# Designing a nanobody against GPP34

The target is Golgi phosphoprotein 3 GPP34 from Propionibacteriaceae.

Target sequence: MGLGHRLELDQGDPCCWRTDGPDKRNRWACRFQEAAPAGANLAPVSLYPVLVAEKLLLLLTDTETGRVRGQFADRALAGALLMDLSFRGRIRVTEKGERSHRPNRVVVVNDAPTDDAVLDAALARLAGTERRMQSAVGRLAGQVRTPLRERLIAAGAAGDRAAKQDLLTTLRQVLLDGVRPDTDTAALIGALAALGRLPGILGERLSREQKRAVRQRASELRQQNWAADAAYRSIVATNAIIAGGA

Starting nanobody, numbered sequentially along the chain: QVQLVESGGGLVQAGGSLRLSCAASRRNFFQYDFAWFRQAPGKEREFVAKIETADGSTTYGDSVKGRFTISRDNAEYLVYLQMDSLKPEDTAVYYCAAGFVGLSGIRPEDYKYWGQGTQVTVSS

Computed backbone of the complex, before any changes:
Amino acid sequence: MGLGHRLELDQGDPCCWRTDGPDKRNRWACRFQEAAPAGANLAPVSLYPVLVAEKLLLLLTDTETGRVRGQFADRALAGALLMDLSFRGRIRVTEKGERSHRPNRVVVVNDAPTDDAVLDAALARLAGTERRMQSAVGRLAGQVRTPLRERLIAAGAAGDRAAKQDLLTTLRQVLLDGVRPDTDTAALIGALAALGRLPGILGERLSREQKRAVRQRASELRQQNWAADAAYRSIVATNAIIAGGA
Amino acid sequence: QVQLVESGGGLVQAGGSLRLSCAASRRNFFQYDFAWFRQAPGKEREFVAKIETADGSTTYGDSVKGRFTISRDNAEYLVYLQMDSLKPEDTAVYYCAAGFVGLSGIRPEDYKYWGQGTQVTVSS
């Protein structure tokens, strides 16, 4: 289903989301298929997550049970949501020497509505503040999972499984075969590295040397992404507190 | 901080085409809007084109509208200026510039980071 098989669409029915009410469409994109069915008036779309945060949640979700795995998943999801905002020019991190700001703070630079309610909510929670990067992760972490989960549920288990396998294939190509990642894939790897879920999430067949190479590459991509690094530092700090309290 | 490196300049006959590239540092690439400016000998820097990070919106100087196209490749951290229907008046050093998202406009003062420039010479 998520493999992009246009010929698997039956009766010309669009692959767009079905909801229980009018206009409750899932925001996952459907891939347009040529109008192969006679008289087709609708453009079918494939089931595929758009946000890095959605992709991350999907990778962390057991598609059979719906359970999200991993301590601190919400911090990494918040980091991924910051990435989604940054890539869309909605937030930035301040630099040394700016007259109007303290350095190393997350600021909202454009809070006009997006086409995405999750992004709009995140902008609203960050608006009017100048938070350090770790604090911005914390600000979003408490409210990020539920709306993203609702989008996955709307995709359905078969669609989730197919999309998850496509993502894993892409991750393996980048991490094992040296393929250059696109922007979202590099960000996604950085977020998974922040959680310590690489190489484990890729599968069971990795040699010791492959595992080391994956960890090194993932650490590089995490360090190149301020939001992934902020999520990582938030997780490490919490782990240190827990370990010290033991 | 971002470093910018232009390439693709050279000599071309009037009516010809040339494509400039600007390689930007990966870190913080998405925190900037990008622009091209040009400076002919004895003249002030002139705004050529701008591309915004948010939605890819473009803005062009009046003298180049319809002839030049700015674009970006986010995966490769590149910004391009496609220059068609070149005129001798387009002869200048072309600069890639980066300004913070939300603060960039058409003035050189709106841009914090600059490349070293690449020469474009259009012969008649």

Every structure and binding outcome here comes from computation, not experiment.

## CDR1 and CDR2 near target Phe87

Binder Phe30, in CDR1, rests against target Phe87 and Thr183. Would swapping the starting design, our baseline, for Phe30Ile improve predicted binding?

Result: No, it is a large setback. No reliable binding pose emerges, suggesting that a branched aliphatic side chain cannot replace the broad face of an aromatic ring here.

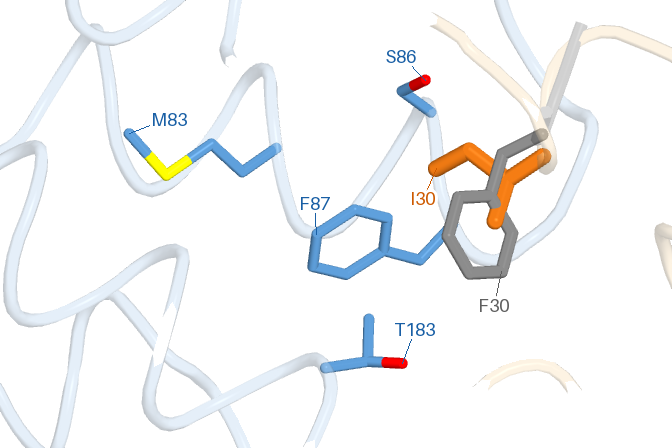
Phe30Ile overlaid on the baseline pose, with the old side chain gray, the new one orange, and target Met83, Ser86, Phe87 and Thr183 blue. Each close-up shows one of several predicted models, with close polar atoms joined by dashes; only those that persist from model to model count as bonds in the text.

In CDR2, Thr53 grazes target Ser86 through Gly89, and Ala54 grazes target Arg88 and Gly89. Judge Thr53Phe+Ala54Tyr: does predicted binding drop?

Result: Yes, sharply. The binder shifts, both new rings meet target Phe87 and Thr183, and Tyr54 hydrogen-bonds to target Asp184. Binder Phe30 loses its contacts, so the rings may be competing for one patch.

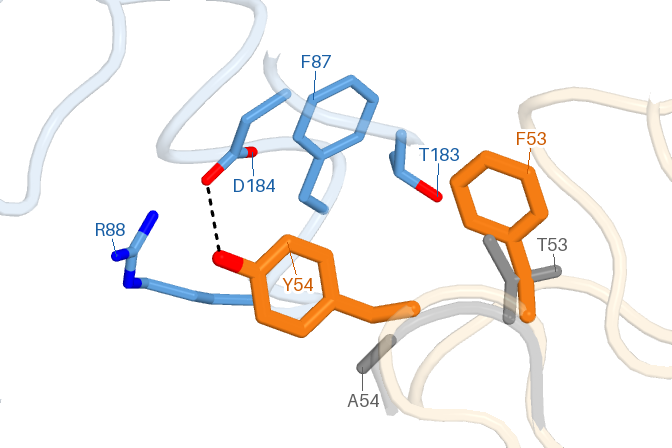
Thr53Phe+Ala54Tyr near target Phe87, Thr183 and Asp184, with the old binder overlaid on the new pose.

In CDR1, Arg26 brushes target Gln224, while Phe30 lies against target Phe87 and Thr183. Is Arg26Lys+Phe30Trp predicted to make the binder stickier?

Result: Yes, stickier, and this design becomes the baseline. Both positions keep their partners, and binder Tyr113 gains packing against target Glu95. The larger ring may cover its patch well, but neither mutation can be credited alone.

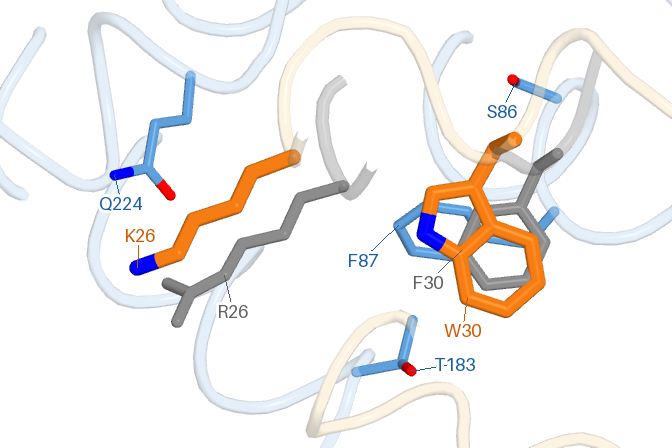
Arg26Lys+Phe30Trp beside target Phe87, Thr183 and Gln224.

## The target's Arg92–Glu98 stretch and its surroundings

Gln31 in CDR1 touches target Arg92 and Val93, hydrogen-bonding to the latter's backbone. Phe100 in CDR3 lies across target Arg92, Glu95 and Glu98. Should we expect Gln31Glu+Phe100His to leave binding intact?

Result: No, the prediction is much worse, with no dependable pose. Glutamate lacks the amide's hydrogen-bond donor and histidine offers less nonpolar surface; either could be responsible.

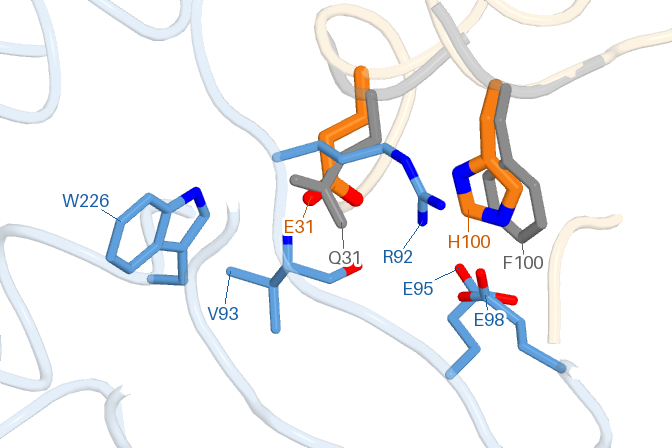
Gln31Glu+Phe100His overlaid on the baseline pose near target Arg92, Val93, Glu95 and Glu98.

Binder Ala54 skims target Phe87 through Gly89, while Tyr113 in CDR3 contacts and hydrogen-bonds to target Glu95. Suppose Ala54Arg+Tyr113Leu were present: would we predict a poorer binder?

Result: No, one about as good, and the baseline stays. In a shifted pose, Arg54 meets target Phe87 and the like-charged Arg88, while Leu113 has no lasting contact. New contacts from binder Trp30 to target Ala186 and Asn225 may offset the losses.

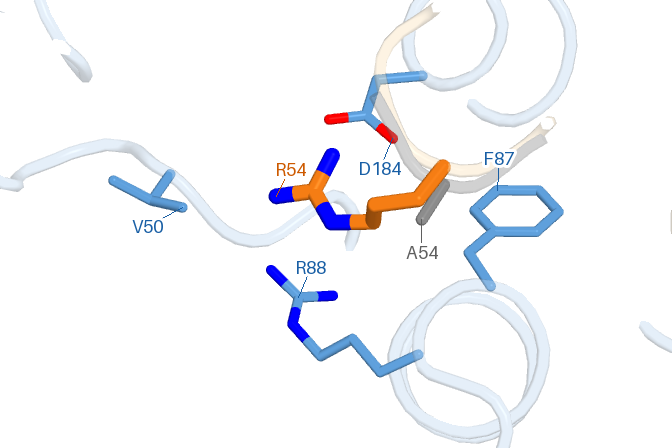
Ala54Arg near target Phe87, Arg88 and Asp184, with the old binder overlaid on the new pose.

Binder Lys26 only brushes target Gln224. Would trading the baseline for Lys26Tyr improve predicted binding?

Result: No, it is a setback. Tyrosine touches the same residue just as lightly, so the contacts do not explain the loss.

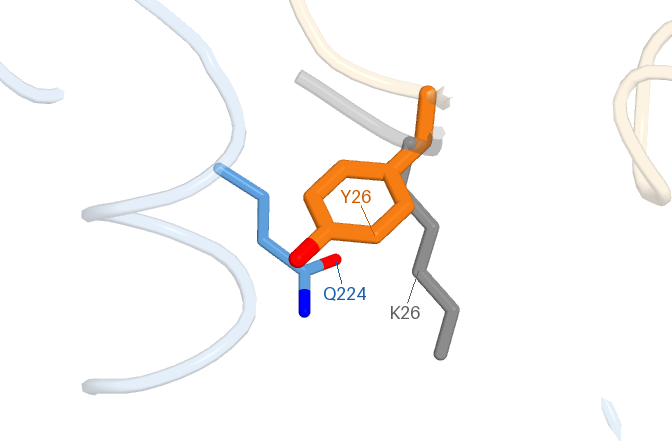
Lys26Tyr beside target Gln224.

Binder Thr53 grazes target Phe87, and Lys112 in CDR3 just reaches target Glu95 and Lys96. Consider Thr53Val+Lys112Ala: does computed binding drop?

Result: Yes, steeply. Val53 makes only marginal contact and Ala112 makes none consistently. Losing a positive charge near target Glu95 may matter, though the pair leaves the cause open.

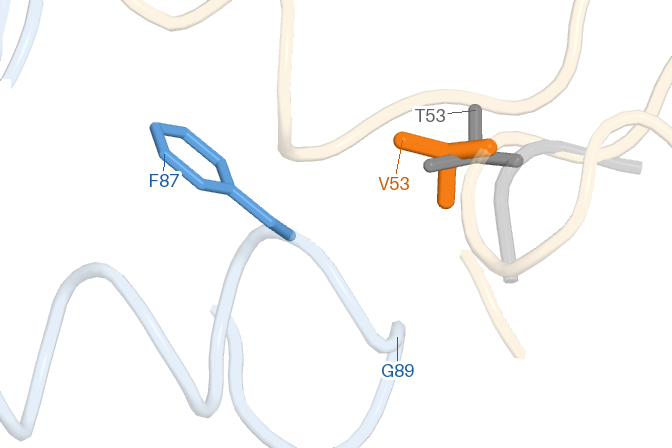
Thr53Val beside target Phe87 and Gly89.

Binder Phe100 spans target Arg92, Glu95 and Glu98. Does Phe100Pro make the modelled binder stickier?

Result: No, far less sticky. Proline keeps only target Arg92, and binder Gln1 loses its backbone hydrogen bond to target Glu95. Proline probably lacks the reach to cover these long side chains, and it may also distort the loop.

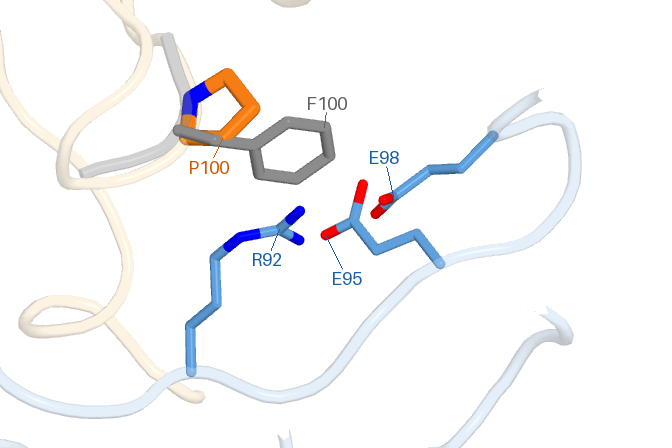
Phe100Pro with target Arg92, Glu95 and Glu98.

## The target's Val93 strand and Gly89 loop

Binder Gln31 sits against target Arg92 and Val93 and hydrogen-bonds to the strand's backbone. Should we expect Gln31Asp to preserve binding or change it?

Result: Change it, greatly for the worse, with no trustworthy pose predicted. A carboxylate cannot donate a hydrogen bond, and nearby target Glu95 may repel it.

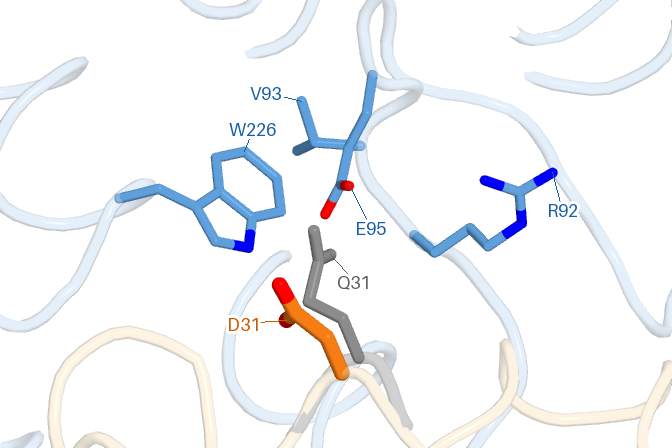
Gln31Asp overlaid on the baseline pose near target Arg92, Val93 and Glu95.

Binder Thr53 lightly touches target Phe87. Suppose it changes by Thr53Asp: would predicted binding be poorer?

Result: Yes, much poorer, and the binder cannot be placed reliably. A charge beside this nonpolar ring probably sheds water without gaining a partner in return.

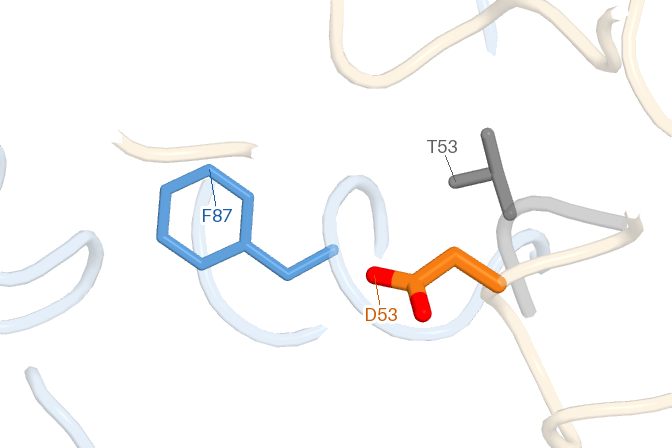
Thr53Asp overlaid on the baseline pose beside target Phe87.

Return to binder Gln31, against target Arg92 and Val93. Would replacing the baseline with Gln31Asn improve predicted binding?

Result: Yes, it is an improvement and becomes the baseline. Asn31 keeps both contacts and the hydrogen bond to the target Val93 backbone, so the contacts alone do not explain the gain. The contrast with similarly sized aspartate suggests that the neutral amide matters.

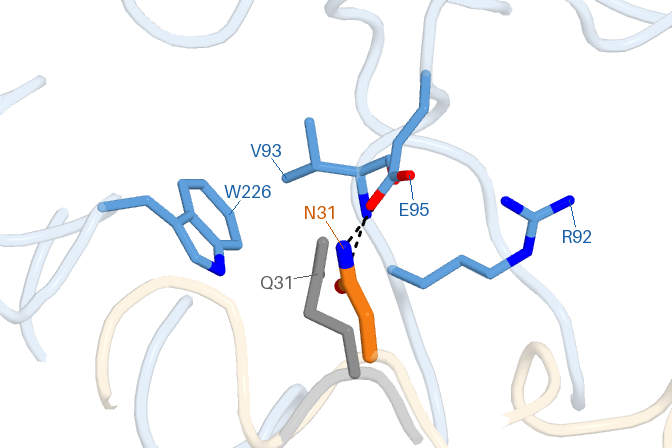
Gln31Asn with target Arg92, Val93, Glu95 and Trp226.

Binder Asn31 now holds that strand, while Thr53 skims target Ser86, Phe87 and Gly89. Judge Asn31Tyr+Thr53Pro: does predicted binding fall?

Result: Yes, a long way, leaving no credible pose. Tyrosine may crowd the strand, or proline may bend CDR2 unfavorably.

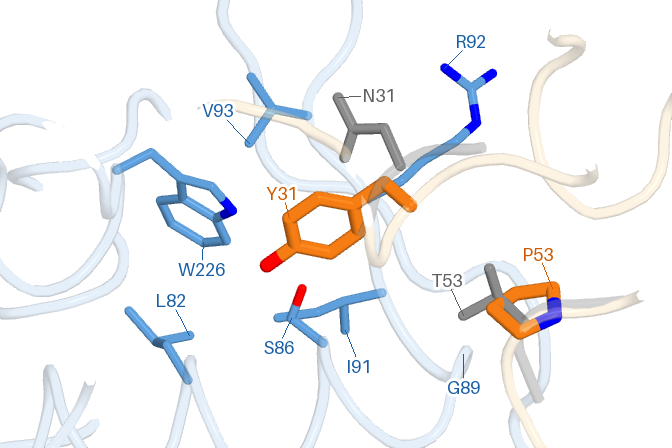
Asn31Tyr+Thr53Pro overlaid on the baseline pose near target Ser86, Gly89, Arg92 and Val93.

Val101 in CDR3 nestles against target Gly89. Is Val101Phe predicted to be stickier?

Result: No, far less sticky, and its placement is uncertain. The space beside this target loop may be too tight for a ring.

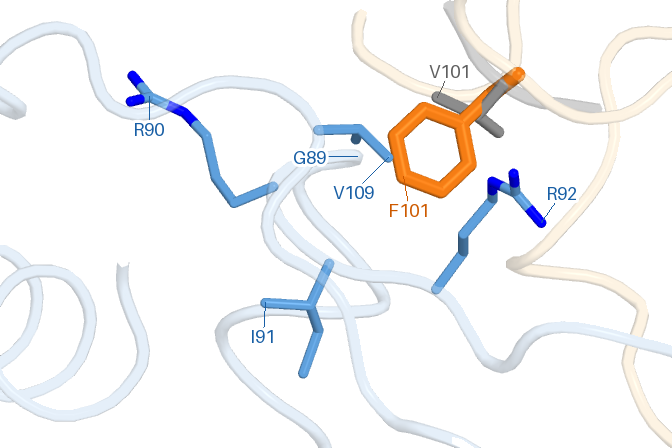
Val101Phe overlaid on the baseline pose near target Gly89, Arg92 and Val109.

## Across the face, from target Phe87 to Asp229

Binder Trp30 covers target Phe87 and Thr183, while Thr53 hardly reaches target Ser86, Phe87 and Gly89. Should we expect Trp30Phe+Thr53Leu to leave binding intact or change it?

Result: Predicted binding changes for the better, and this design becomes the baseline. Phe30 keeps the same partners, and Leu53 settles against target Phe87 and Gly89. Binder Asn28 and Asn31 gain hydrogen bonds to target Glu95, though Asn31 leaves target Arg92 and Val101 leaves target Gly89. Leucine plausibly fills a nonpolar gap, but its effect is not isolated.

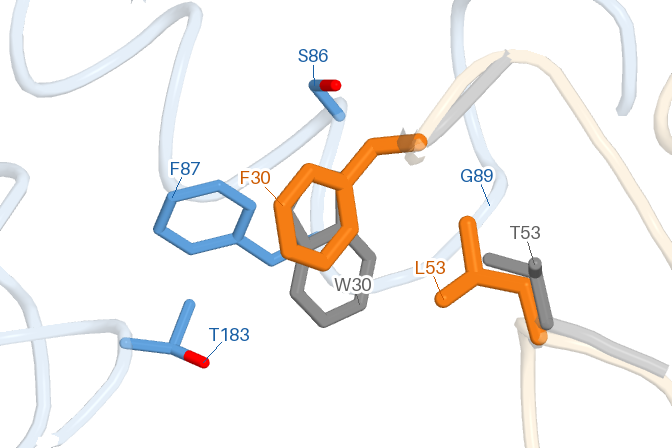
Trp30Phe+Thr53Leu with target Ser86, Phe87, Gly89 and Thr183.

Binder Phe100 still spans target Arg92, Glu95 and Glu98, and Val101 now touches target Arg92 and Val109. With Phe100Glu+Val101Tyr present, would we predict a poorer binder?

Result: Yes, a far poorer one, without a reliable pose. Charge repulsion at position 100 and crowding at 101 are both plausible, and the single mutations show that each position is sensitive.

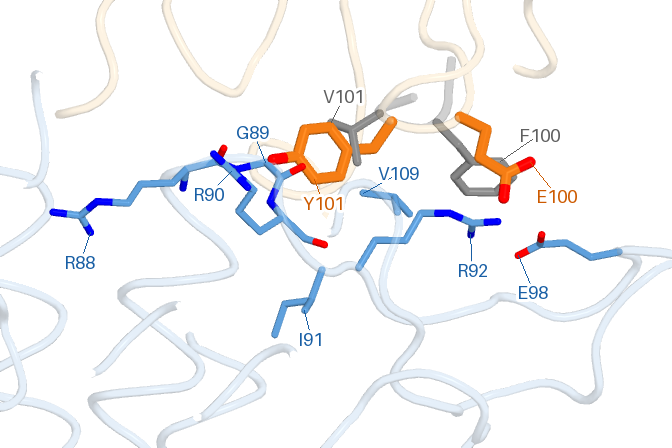
Phe100Glu+Val101Tyr overlaid on the baseline pose near target Gly89, Arg92, Glu98 and Val109.

Binder Lys26 now rests on target Gln224, and Phe30 on target Phe87 and Thr183. Would switching to Lys26Gln+Phe30Tyr improve predicted binding?

Result: No, it is a setback. Tyr30 keeps its packing and adds a hydrogen bond to target Thr183, but Gln26 only grazes its partner. Binder Asn28 and Lys112 lose hydrogen bonds to target Glu95 and Lys96 respectively, which may outweigh the new one.

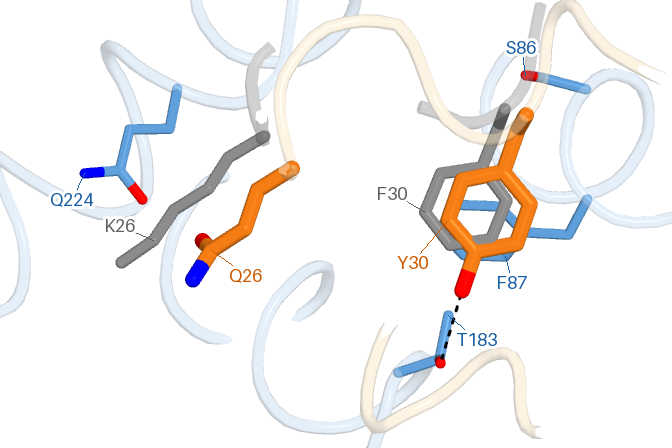
Lys26Gln+Phe30Tyr beside target Phe87, Thr183 and Gln224.

In CDR1, Arg27 hydrogen-bonds to the target Gln223 backbone, lies against target Trp226 and forms a salt bridge with target Asp229, close to the target's like-charged Arg233. Binder Tyr32 contacts and hydrogen-bonds to target Glu95. Weigh Arg27Lys+Tyr32Ser: does computed binding drop?

Result: Yes, heavily, and no convincing pose remains. Lysine keeps the charge but lacks arginine's flat, donor-rich tip, while serine may be too short to reach target Glu95. Either loss could explain the outcome.

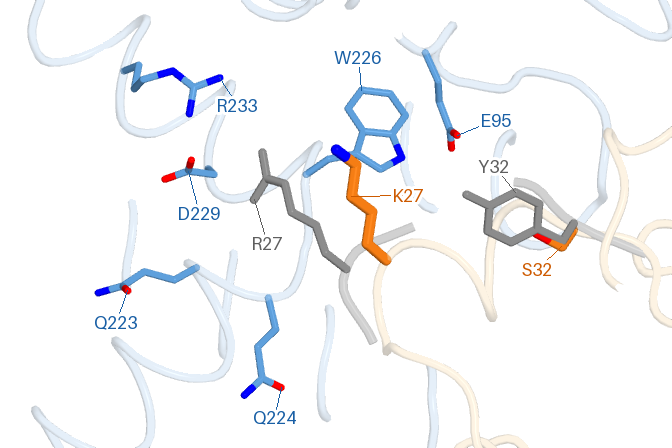
Arg27Lys+Tyr32Ser overlaid on the baseline pose near target Glu95, Gln223, Trp226 and Asp229.

## The whole interface

The best design carries Arg26Lys+Gln31Asn+Thr53Leu, with position 30 back to phenylalanine. Its predicted binding is far better than the starting design's, and its interface is modelled with confidence.

Final sequence: QVQLVESGGGLVQAGGSLRLSCAASKRNFFNYDFAWFRQAPGKEREFVAKIELADGSTTYGDSVKGRFTISRDNAEYLVYLQMDSLKPEDTAVYYCAAGFVGLSGIRPEDYKYWGQGTQVTVSS

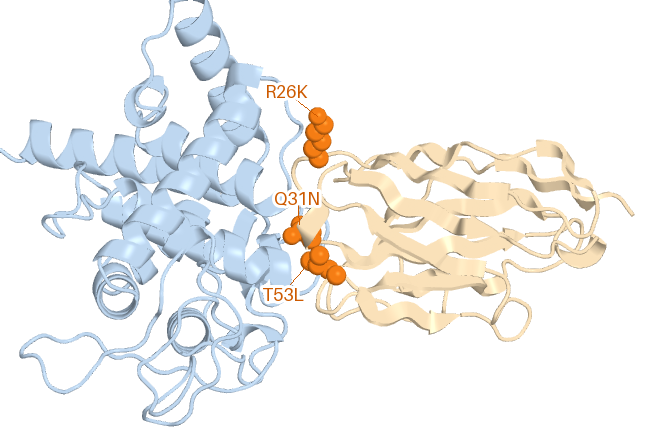
The final complex, with the target pale blue, the binder pale orange, and the Arg26Lys, Gln31Asn and Thr53Leu side chains as orange spheres.

So what does this target want? At target Phe87, the predictions favor an aromatic ring at binder position 30, with Phe30 plus Leu53 the best combination tried. At the target Val93 backbone, they favor a neutral amide at binder position 31, asparagine over glutamine. Around target Arg92, they favor the broad ring of binder Phe100 beside a compact Val101.

The best model also surrounds target Glu95 with hydrogen bonds from binder Asn28, Asn31, Tyr32 and Tyr113, and sets binder Lys26 and Arg27 against the target helix bearing Gln224 and Asp229. The individual worth of these contacts is less certain: one design loses Tyr113 with little net change.

The predictions argue against aspartate at binder position 31 or 53, isoleucine at 30, proline at 100, tyrosine at 26, a bulky ring at 101, and paired CDR2 aromatics that displace Phe30.